Side-chain substitutions in a minibinder against toluene-4-monooxygenase system protein D

The starting design is an 88-residue minibinder that sets its third strand and third helix against a bacterial target, toluene-4-monooxygenase system protein D. All structures and binding outcomes here come from computational prediction, not from measurement.

Target: MKTVEKLEEGLVGPVLRGVDADIIDAVIAAAEIDNPDREVVVEDRGGYVRVHARGRFRLTRETMERILGRPFELRELEPSLSAFAGHVETGDEEWVWRLHTAAREG

Starting design: GELSDEELRRLAEEAARGDEEVARRFLEALREYIARRGWGNYLERRDGLLELVVEPPPDYDHEILDFIIALADIAPFGRRVRLIIEPQ

In silico complex, binder last:
């Protein structure tokens, strides 16, 4: 059966698989804290979870550590990342997903 | 010509077993699958990783995207190739 829906324009952020449930749950909780000016959209698709916001999605090490109650490096997300929407700018303290506005061929 | 969904999934499973040539064949087949549905796709290199960028059209079929993501997860070439979804 084929379903066609209007694309939800401009949603960016991680696509996470359910293997590390504690980390996925923490990302969902952190998303609300780190993106207070935007609606956070969480979609559980059975094999993965999309955690997105329109235009810009930010995730900070500080918030993740607070939620998890232990030291955390953002690179610990990588085994859980199946994909992501938008382009990610990575750093030690925060990762920011944004709409890609340049640098395409053609 | 075009691989069926089942054949493409089987190729992803073969690629997951680590043979580099099979992984390359899977990536090529996946890109063809995406392109035949009218979706843009391209490769970028970042930080020593290859990124496959997928550009769904505005009214895309979510089942197609779900399938693409599932294949990327099966074939952990995603640890060497990241799947990126560009919202349009």
């Amino acid at each position: 059966m084929k379903t066609v829906e209007k694309l939800e324009e401009g949603l960016v952020g991680p696509v996470l698989r359910g293997v590390d449930a504690d980390i996925i749950d923490a990302v969902i909780a952190a998303a609300e804290i780190d993106n207070p000016d935007r609606e956070v959209v969480v979609e559980d698709r059975g094999g993965y979870v999309r955690v997105h916001a329109r235009g810009r999605f930010r995730l900070t090490r500080e918030t993740m550590e607070r939620i998890l109650g232990r030291p955390f490096e953002l690179r610990e997300l990588e085994p859980s990342l199946s994909a992501f929407a938008g382009h990610v700018e990575t750093g030690d303290e925060e990762w920011v997903w944004r709409l890609h506005t340049a640098a395409r061929e053609g | 010509g075009e691989l069926s969904d089942e054949e493409l999934r089987r190729l992803a499973e073969e690629a997951a077993r680590g043979d580099e040539e099979v992984a390359r064949r899977f990536l090529e087949a996946l890109r063809e699958y995406i392109a035949r549905r009218g979706w843009g796709n391209y490769l970028e290199r970042r930080d020593g990783l290859l990124e496959l960028v997928v550009e769904p059209p505005p009214d895309y079929d979510h089942e197609i995207l779900d399938f693409i993501i599932a294949l990327a997860d099966i074939a952990p070439f995603g640890r060497r190739v990241r799947l990126i979804i560009e919202p349009q």

In the binder's third strand, Leu83 and Ile85 form backbone hydrogen bonds with target Phe84 and Gly86. In its third helix, Ile69 rests on target Val15 and Tyr48, while Asp66 and Asp73 form salt bridges with target Arg45 and Arg17, respectively. Each design below alters the parent, meaning the best binder so far, and is compared with it.

Binder Glu44, in the first strand, grazes target His87 and His100. What does arginine in place of Glu44 do?

Result: Predicted affinity decreases sharply, and no reliable binding pose emerges. The charge reversal may be responsible, but such faint contacts explain little.

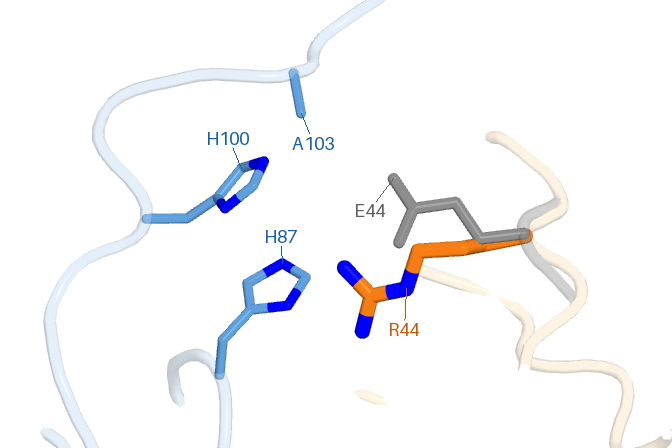
Arginine (orange) in place of Glu44 (gray), overlaid on the parent's pose, with target His87, His100 and Ala103 in blue. These views use one predicted model apiece and draw its polar contacts as dashes; only those that persist from model to model count as bonds in the text.

Would leucine in place of Ile69, the helix residue against target Val15 and Tyr48, make a difference?

Result: The calculation strongly disfavors it and cannot place the binder with confidence. The two side chains are equal in size, so isoleucine's branching near the backbone probably matters to the fit.

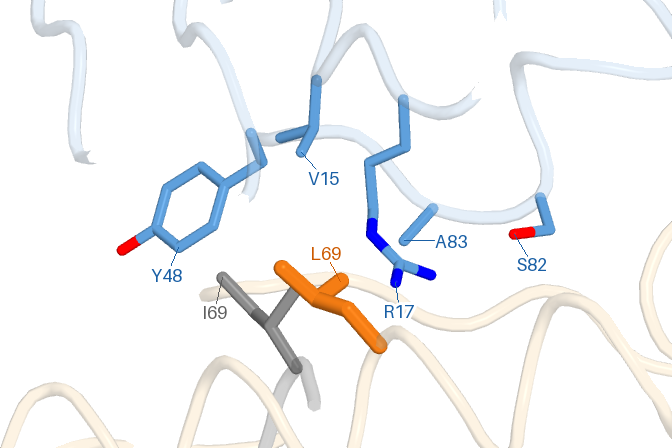
Leucine in place of Ile69, with target Val15, Arg17 and Tyr48.

Binder Asp59, in a loop, brushes target Lys6, while Asp66 pairs with target Arg45 and both touches and hydrogen-bonds to Tyr48. What follows from alanine in place of Asp59 and isoleucine in place of Asp66?

Result: The design is predicted to bind far more weakly, with no dependable pose. Losing the polar contacts of Asp66 is a plausible cause, though neither substitution is tested alone.

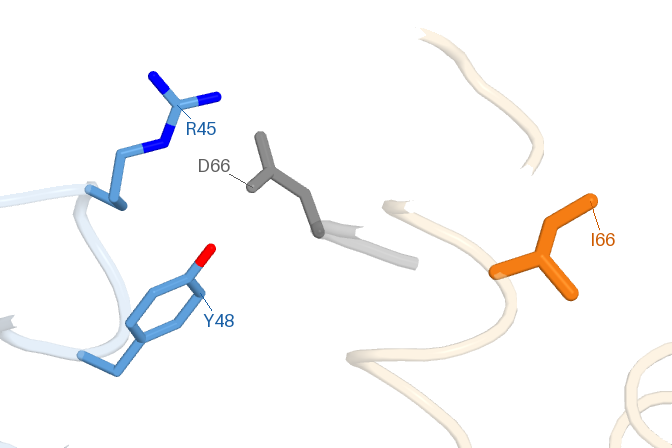
Isoleucine in place of Asp66, overlaid on the parent's pose, with target Arg45 and Tyr48.

Binder Leu65, beside Asp66 in the helix, lightly touches target Arg50. How does alanine in place of Leu65 fare together with leucine in place of Asp66?

Result: Predicted affinity decreases steeply, and the binder's placement is uncertain. Leucine cannot keep the salt bridge to target Arg45, but shortening Leu65 may also contribute.

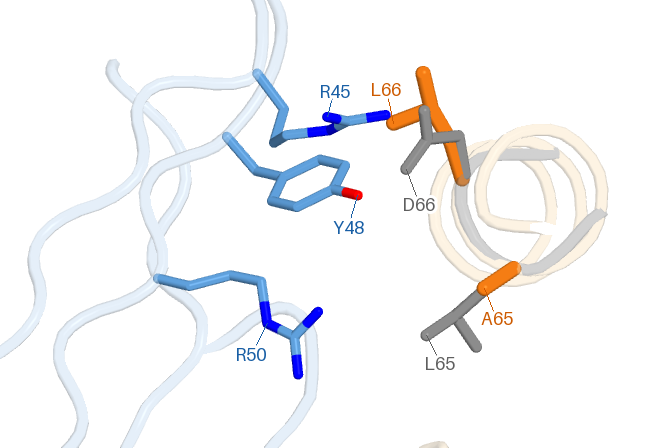
Alanine and leucine in place of Leu65 and Asp66, overlaid on the parent's pose, with target Arg45, Tyr48 and Arg50.

Binder Glu55, in the second strand, just reaches target Arg104, and the binder's loop residue Tyr60 lies against target Leu7. What about arginine in place of each?

Result: Predicted affinity is about the same, and the parent stays. Arg55 makes no lasting contact, while Arg60 still lies on target Leu7 but nears the like charge of target Arg50. Binder Arg46 gains a hydrogen bond to target His87, so small effects may cancel.

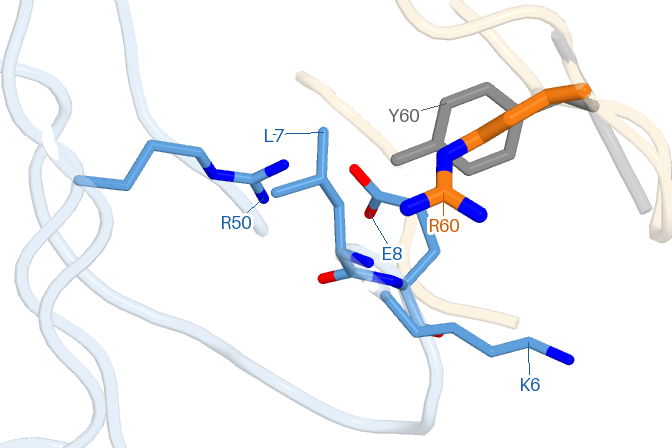
Arginine in place of Tyr60, with target Leu7 and Arg50.

Just beyond the third strand, binder Pro87 nestles against target Gly10, Gly86 and Leu99. What is the effect of isoleucine in place of Pro87?

Result: Much weaker binding is predicted, without a convincing pose. Proline's compact ring and restrained backbone probably suit this spot in a way that hydrophobicity alone cannot match.

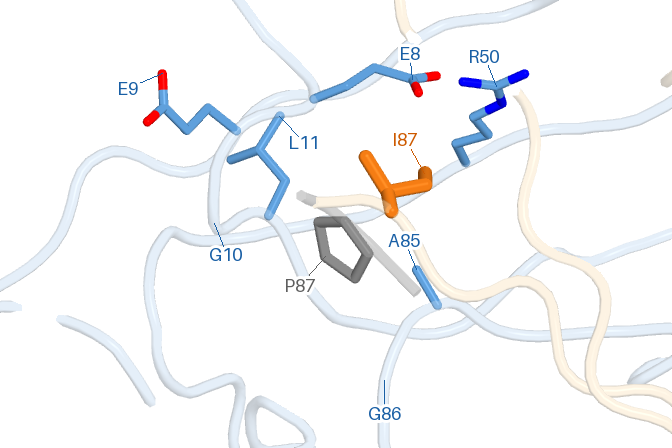
Isoleucine in place of Pro87, with target Gly10, Leu11 and Gly86.

Binder Arg46, in the first strand, has no consistent target contact in the parent. Does methionine in place of Arg46 matter?

Result: The calculation has no clear preference, so the parent is kept. The pose shifts, and Met46 only skims target His87, suggesting a peripheral position.

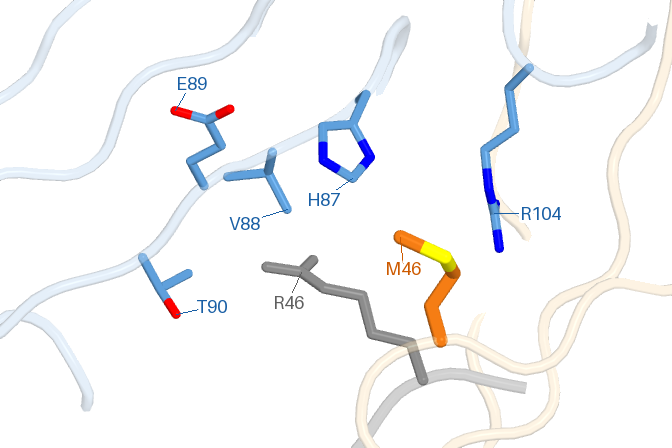
Methionine in place of Arg46, with target His87, Val88 and Glu89.

In the third strand, binder Ile84 leans on target Phe84. What happens with arginine in place of Ile84?

Result: This design is predicted to bind more tightly and becomes the parent. In a shifted pose, Arg84 lies along target Phe84 and Gly86, and binder Arg46 hydrogen-bonds to target His87. Arginine's long side chain seems to preserve the packing while extending its reach.

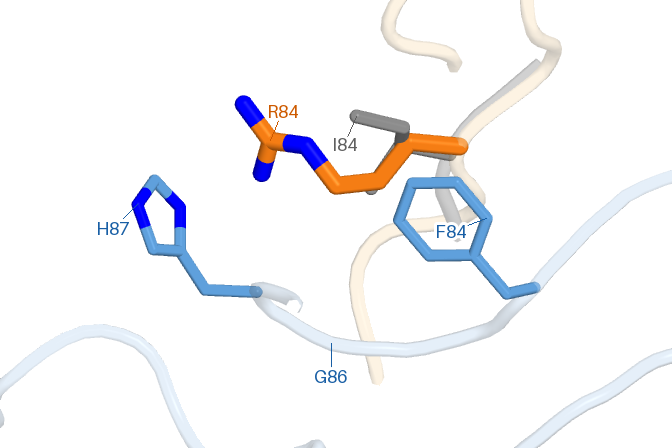
Arginine in place of Ile84, with target Phe84, Gly86 and His87.

In the helix, binder Asp73 sits against target Arg17 in a salt bridge and hydrogen-bonds to target Ser82. How does valine in place of Asp73 compare?

Result: Predicted affinity decreases. Val73 touches both residues but can form neither polar interaction. As the pose moves, the binder's strand gains hydrogen bonds to target Ser82 and His87, while binder Ile69 and Arg46 lose their packing on target Val15 and His87, respectively. The losses apparently outweigh the gains.

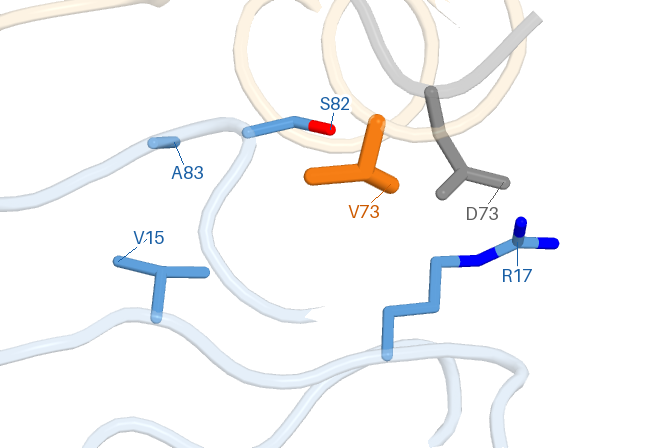
Valine in place of Asp73, with target Val15, Arg17 and Ser82.

Binder Pro76, a helical turn beyond Asp73, makes no stable target contact. What comes of serine in place of Pro76 together with valine in place of Asp73?

Result: The pair is strongly favored by the calculation, and both substitutions are carried forward. The binder shifts, with Val73 against target Arg17, Tyr48 and Ser82, and Ser76 hydrogen-bonded to target Arg17 and Ser82. Binder Phe77 now meets target Arg17, and the strand adds hydrogen bonds to the backbone of target Ser82 and Gly86, although binder Arg46 and Asp66 lose some contacts. Since valine alone is disfavored, serine makes the difference, perhaps by restoring polar partners that Asp73 supplied or by freeing the helix of a proline. Serine without valine is untested.

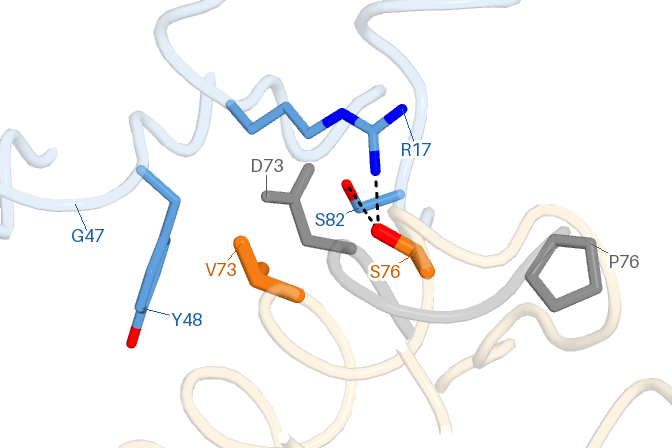
Valine and serine in place of Asp73 and Pro76, with target Arg17, Tyr48 and Ser82.

In this parent, the binder's loop residue Tyr60 has no persistent target contact. What does valine in place of Tyr60 do?

Result: Predicted affinity hardly moves, and tyrosine stays. Val60 merely brushes target Glu8, so this position probably contributes little.

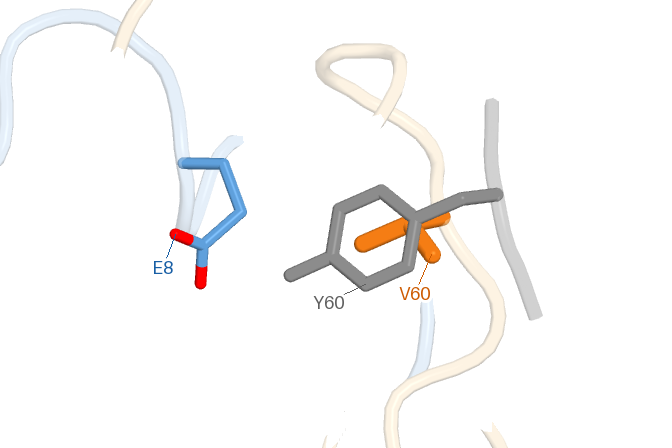
Valine in place of Tyr60, with target Glu8.

Binder Ser76 bonds to target Arg17 and Ser82, and Pro87 fits against target Gly10, Gly86 and Leu99. What about leucine in place of Ser76 with glutamine in place of Pro87?

Result: The design is predicted to bind much more weakly. Both new side chains make only glancing contact in an altered pose, and binder Arg84 loses its hydrogen bond to target Gly86. New polar contacts with target His87 and Arg50 apparently cannot compensate. Either substitution could be responsible.

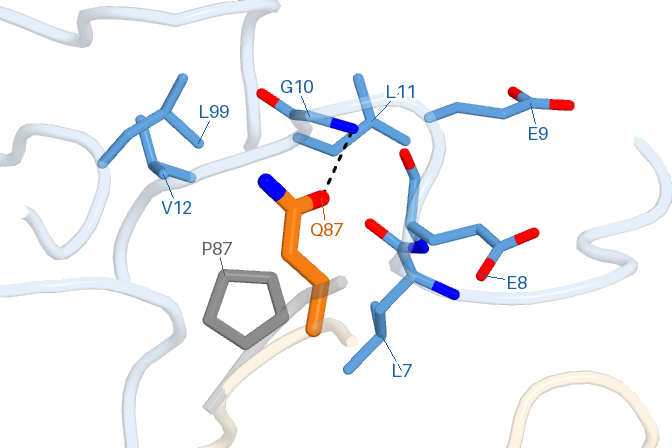
Glutamine in place of Pro87, with target Gly10, Leu11 and Leu99.

Binder Asp66 still bonds to target Arg45 and Tyr48, while Arg82, in the third strand, rests on target Phe84. How do leucine in place of Asp66 and isoleucine in place of Arg82 fare?

Result: They are heavily disfavored by the calculation, which finds no trustworthy pose. The lost salt bridge is again a suspect, but its effect cannot be separated from the strand substitution.

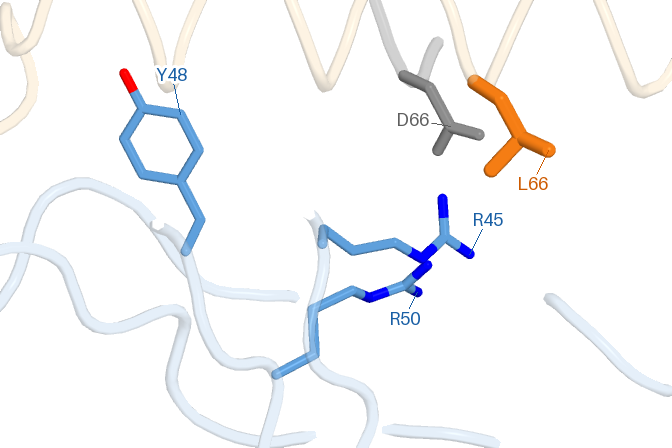
Leucine in place of Asp66, with target Arg45, Tyr48 and Arg50.

Binder Phe77, late in the helix, contacts target Arg17, and Arg82 contacts target Phe84. What follows from proline in place of Phe77 and glutamate in place of Arg82?

Result: Predicted affinity decreases greatly, leaving the pose unresolved. Proline may distort the helix, and the shorter, acidic glutamate may suit the ring of target Phe84 poorly.

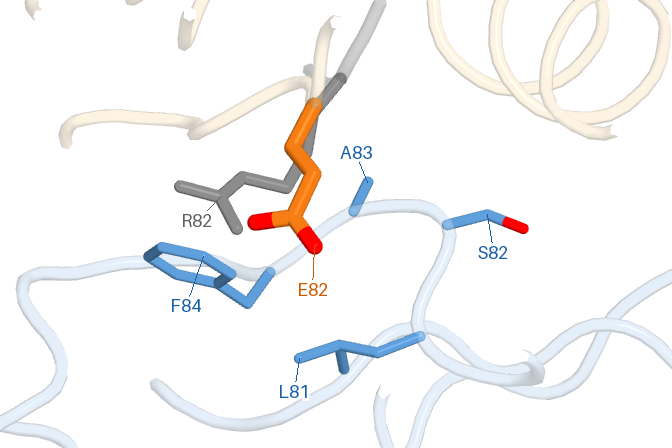
Glutamate in place of Arg82, with target Leu81, Ser82, Ala83 and Phe84.

Binder Arg84 now lies on target Phe84 and hydrogen-bonds to target Gly86 and His87, while Ser76 bonds to target Arg17 and Ser82. What happens with valine in place of Ser76 and glutamate in place of Arg84?

Result: Far weaker binding is predicted, with no credible placement. Both substitutions remove side-chain hydrogen-bond donors, and either loss might explain the outcome.

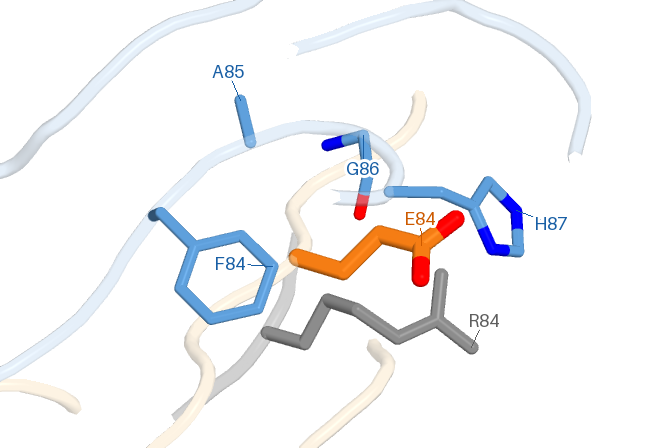
Glutamate in place of Arg84, overlaid on the parent's pose, with target Phe84, Gly86 and His87.

What is the effect of alanine in place of Phe77, the helix residue lying against target Arg17?

Result: Predicted affinity increases, making this the parent. Ala77 scarcely reaches target Arg17, so the contacts do not explain the gain. Alanine's preference for helices may help.

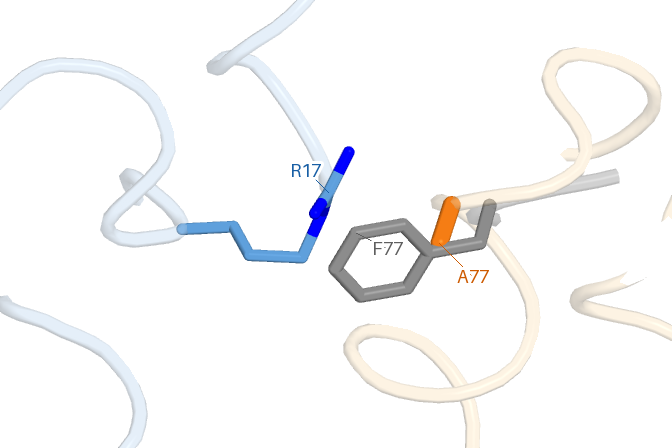
Alanine in place of Phe77, with target Arg17.

Binder Ala70, in the same helix, grazes target Tyr48. Does serine in place of Ala70 change anything?

Result: Predicted binding is essentially unchanged, and the parent stands. Ser70 touches target Tyr48 just as lightly, its hydroxyl apparently adding little.

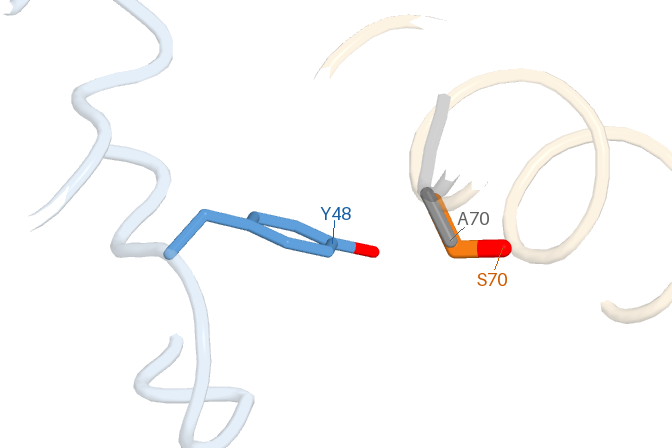
Serine in place of Ala70, with target Tyr48.

The best design overall carries Val73, Ser76, Ala77 and Arg84. It has a confidently modelled interface and is predicted to bind far more tightly than the starting design.

Final design: GELSDEELRRLAEEAARGDEEVARRFLEALREYIARRGWGNYLERRDGLLELVVEPPPDYDHEILDFIIALAVIASAGRRVRLRIEPQ

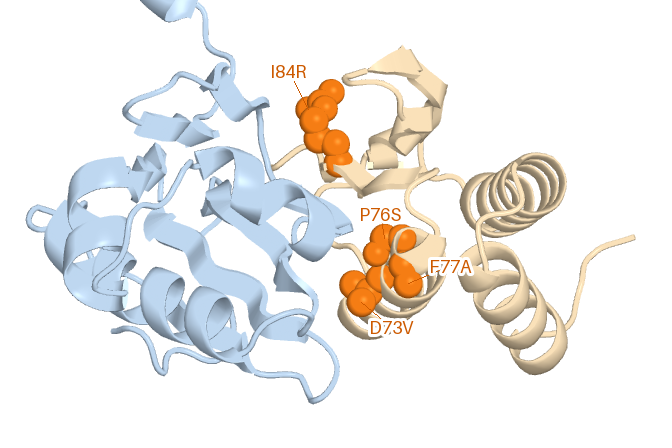
The final complex, with the target pale blue, the binder pale orange and side chains that differ from the start as orange spheres.

Against this target, the predictions favor a binder strand whose Leu83 and Ile85 pair with the backbone of target Ser82, Phe84 and Gly86. Binder Arg82 and Arg84 cover target Phe84, with the long Arg84 also donating hydrogen bonds, and a compact Pro87 fits against target Gly10, Gly86 and Leu99. In the loop before the strand, binder Arg79 rests on target Pro79.

On the binder's helix, they favor isoleucine at 69 against target Tyr48 and Arg50, valine at 73 when accompanied by a small, hydrogen-bonding serine at 76, and alanine at 77. Asp66 is not among the final design's main contacts, but keeping it is prudent, since every design replacing it is strongly disfavored, always alongside another substitution.

Binder positions 46, 55, 60 and 70 tolerate the substitutions tried. The predictions argue against arginine at 44, leucine at 69, isoleucine at 87 and valine at 73 on its own. Less certainly, because the evidence comes from paired substitutions, they also argue against leucine or valine at 76, proline at 77, glutamine at 87 and glutamate at 82 or 84.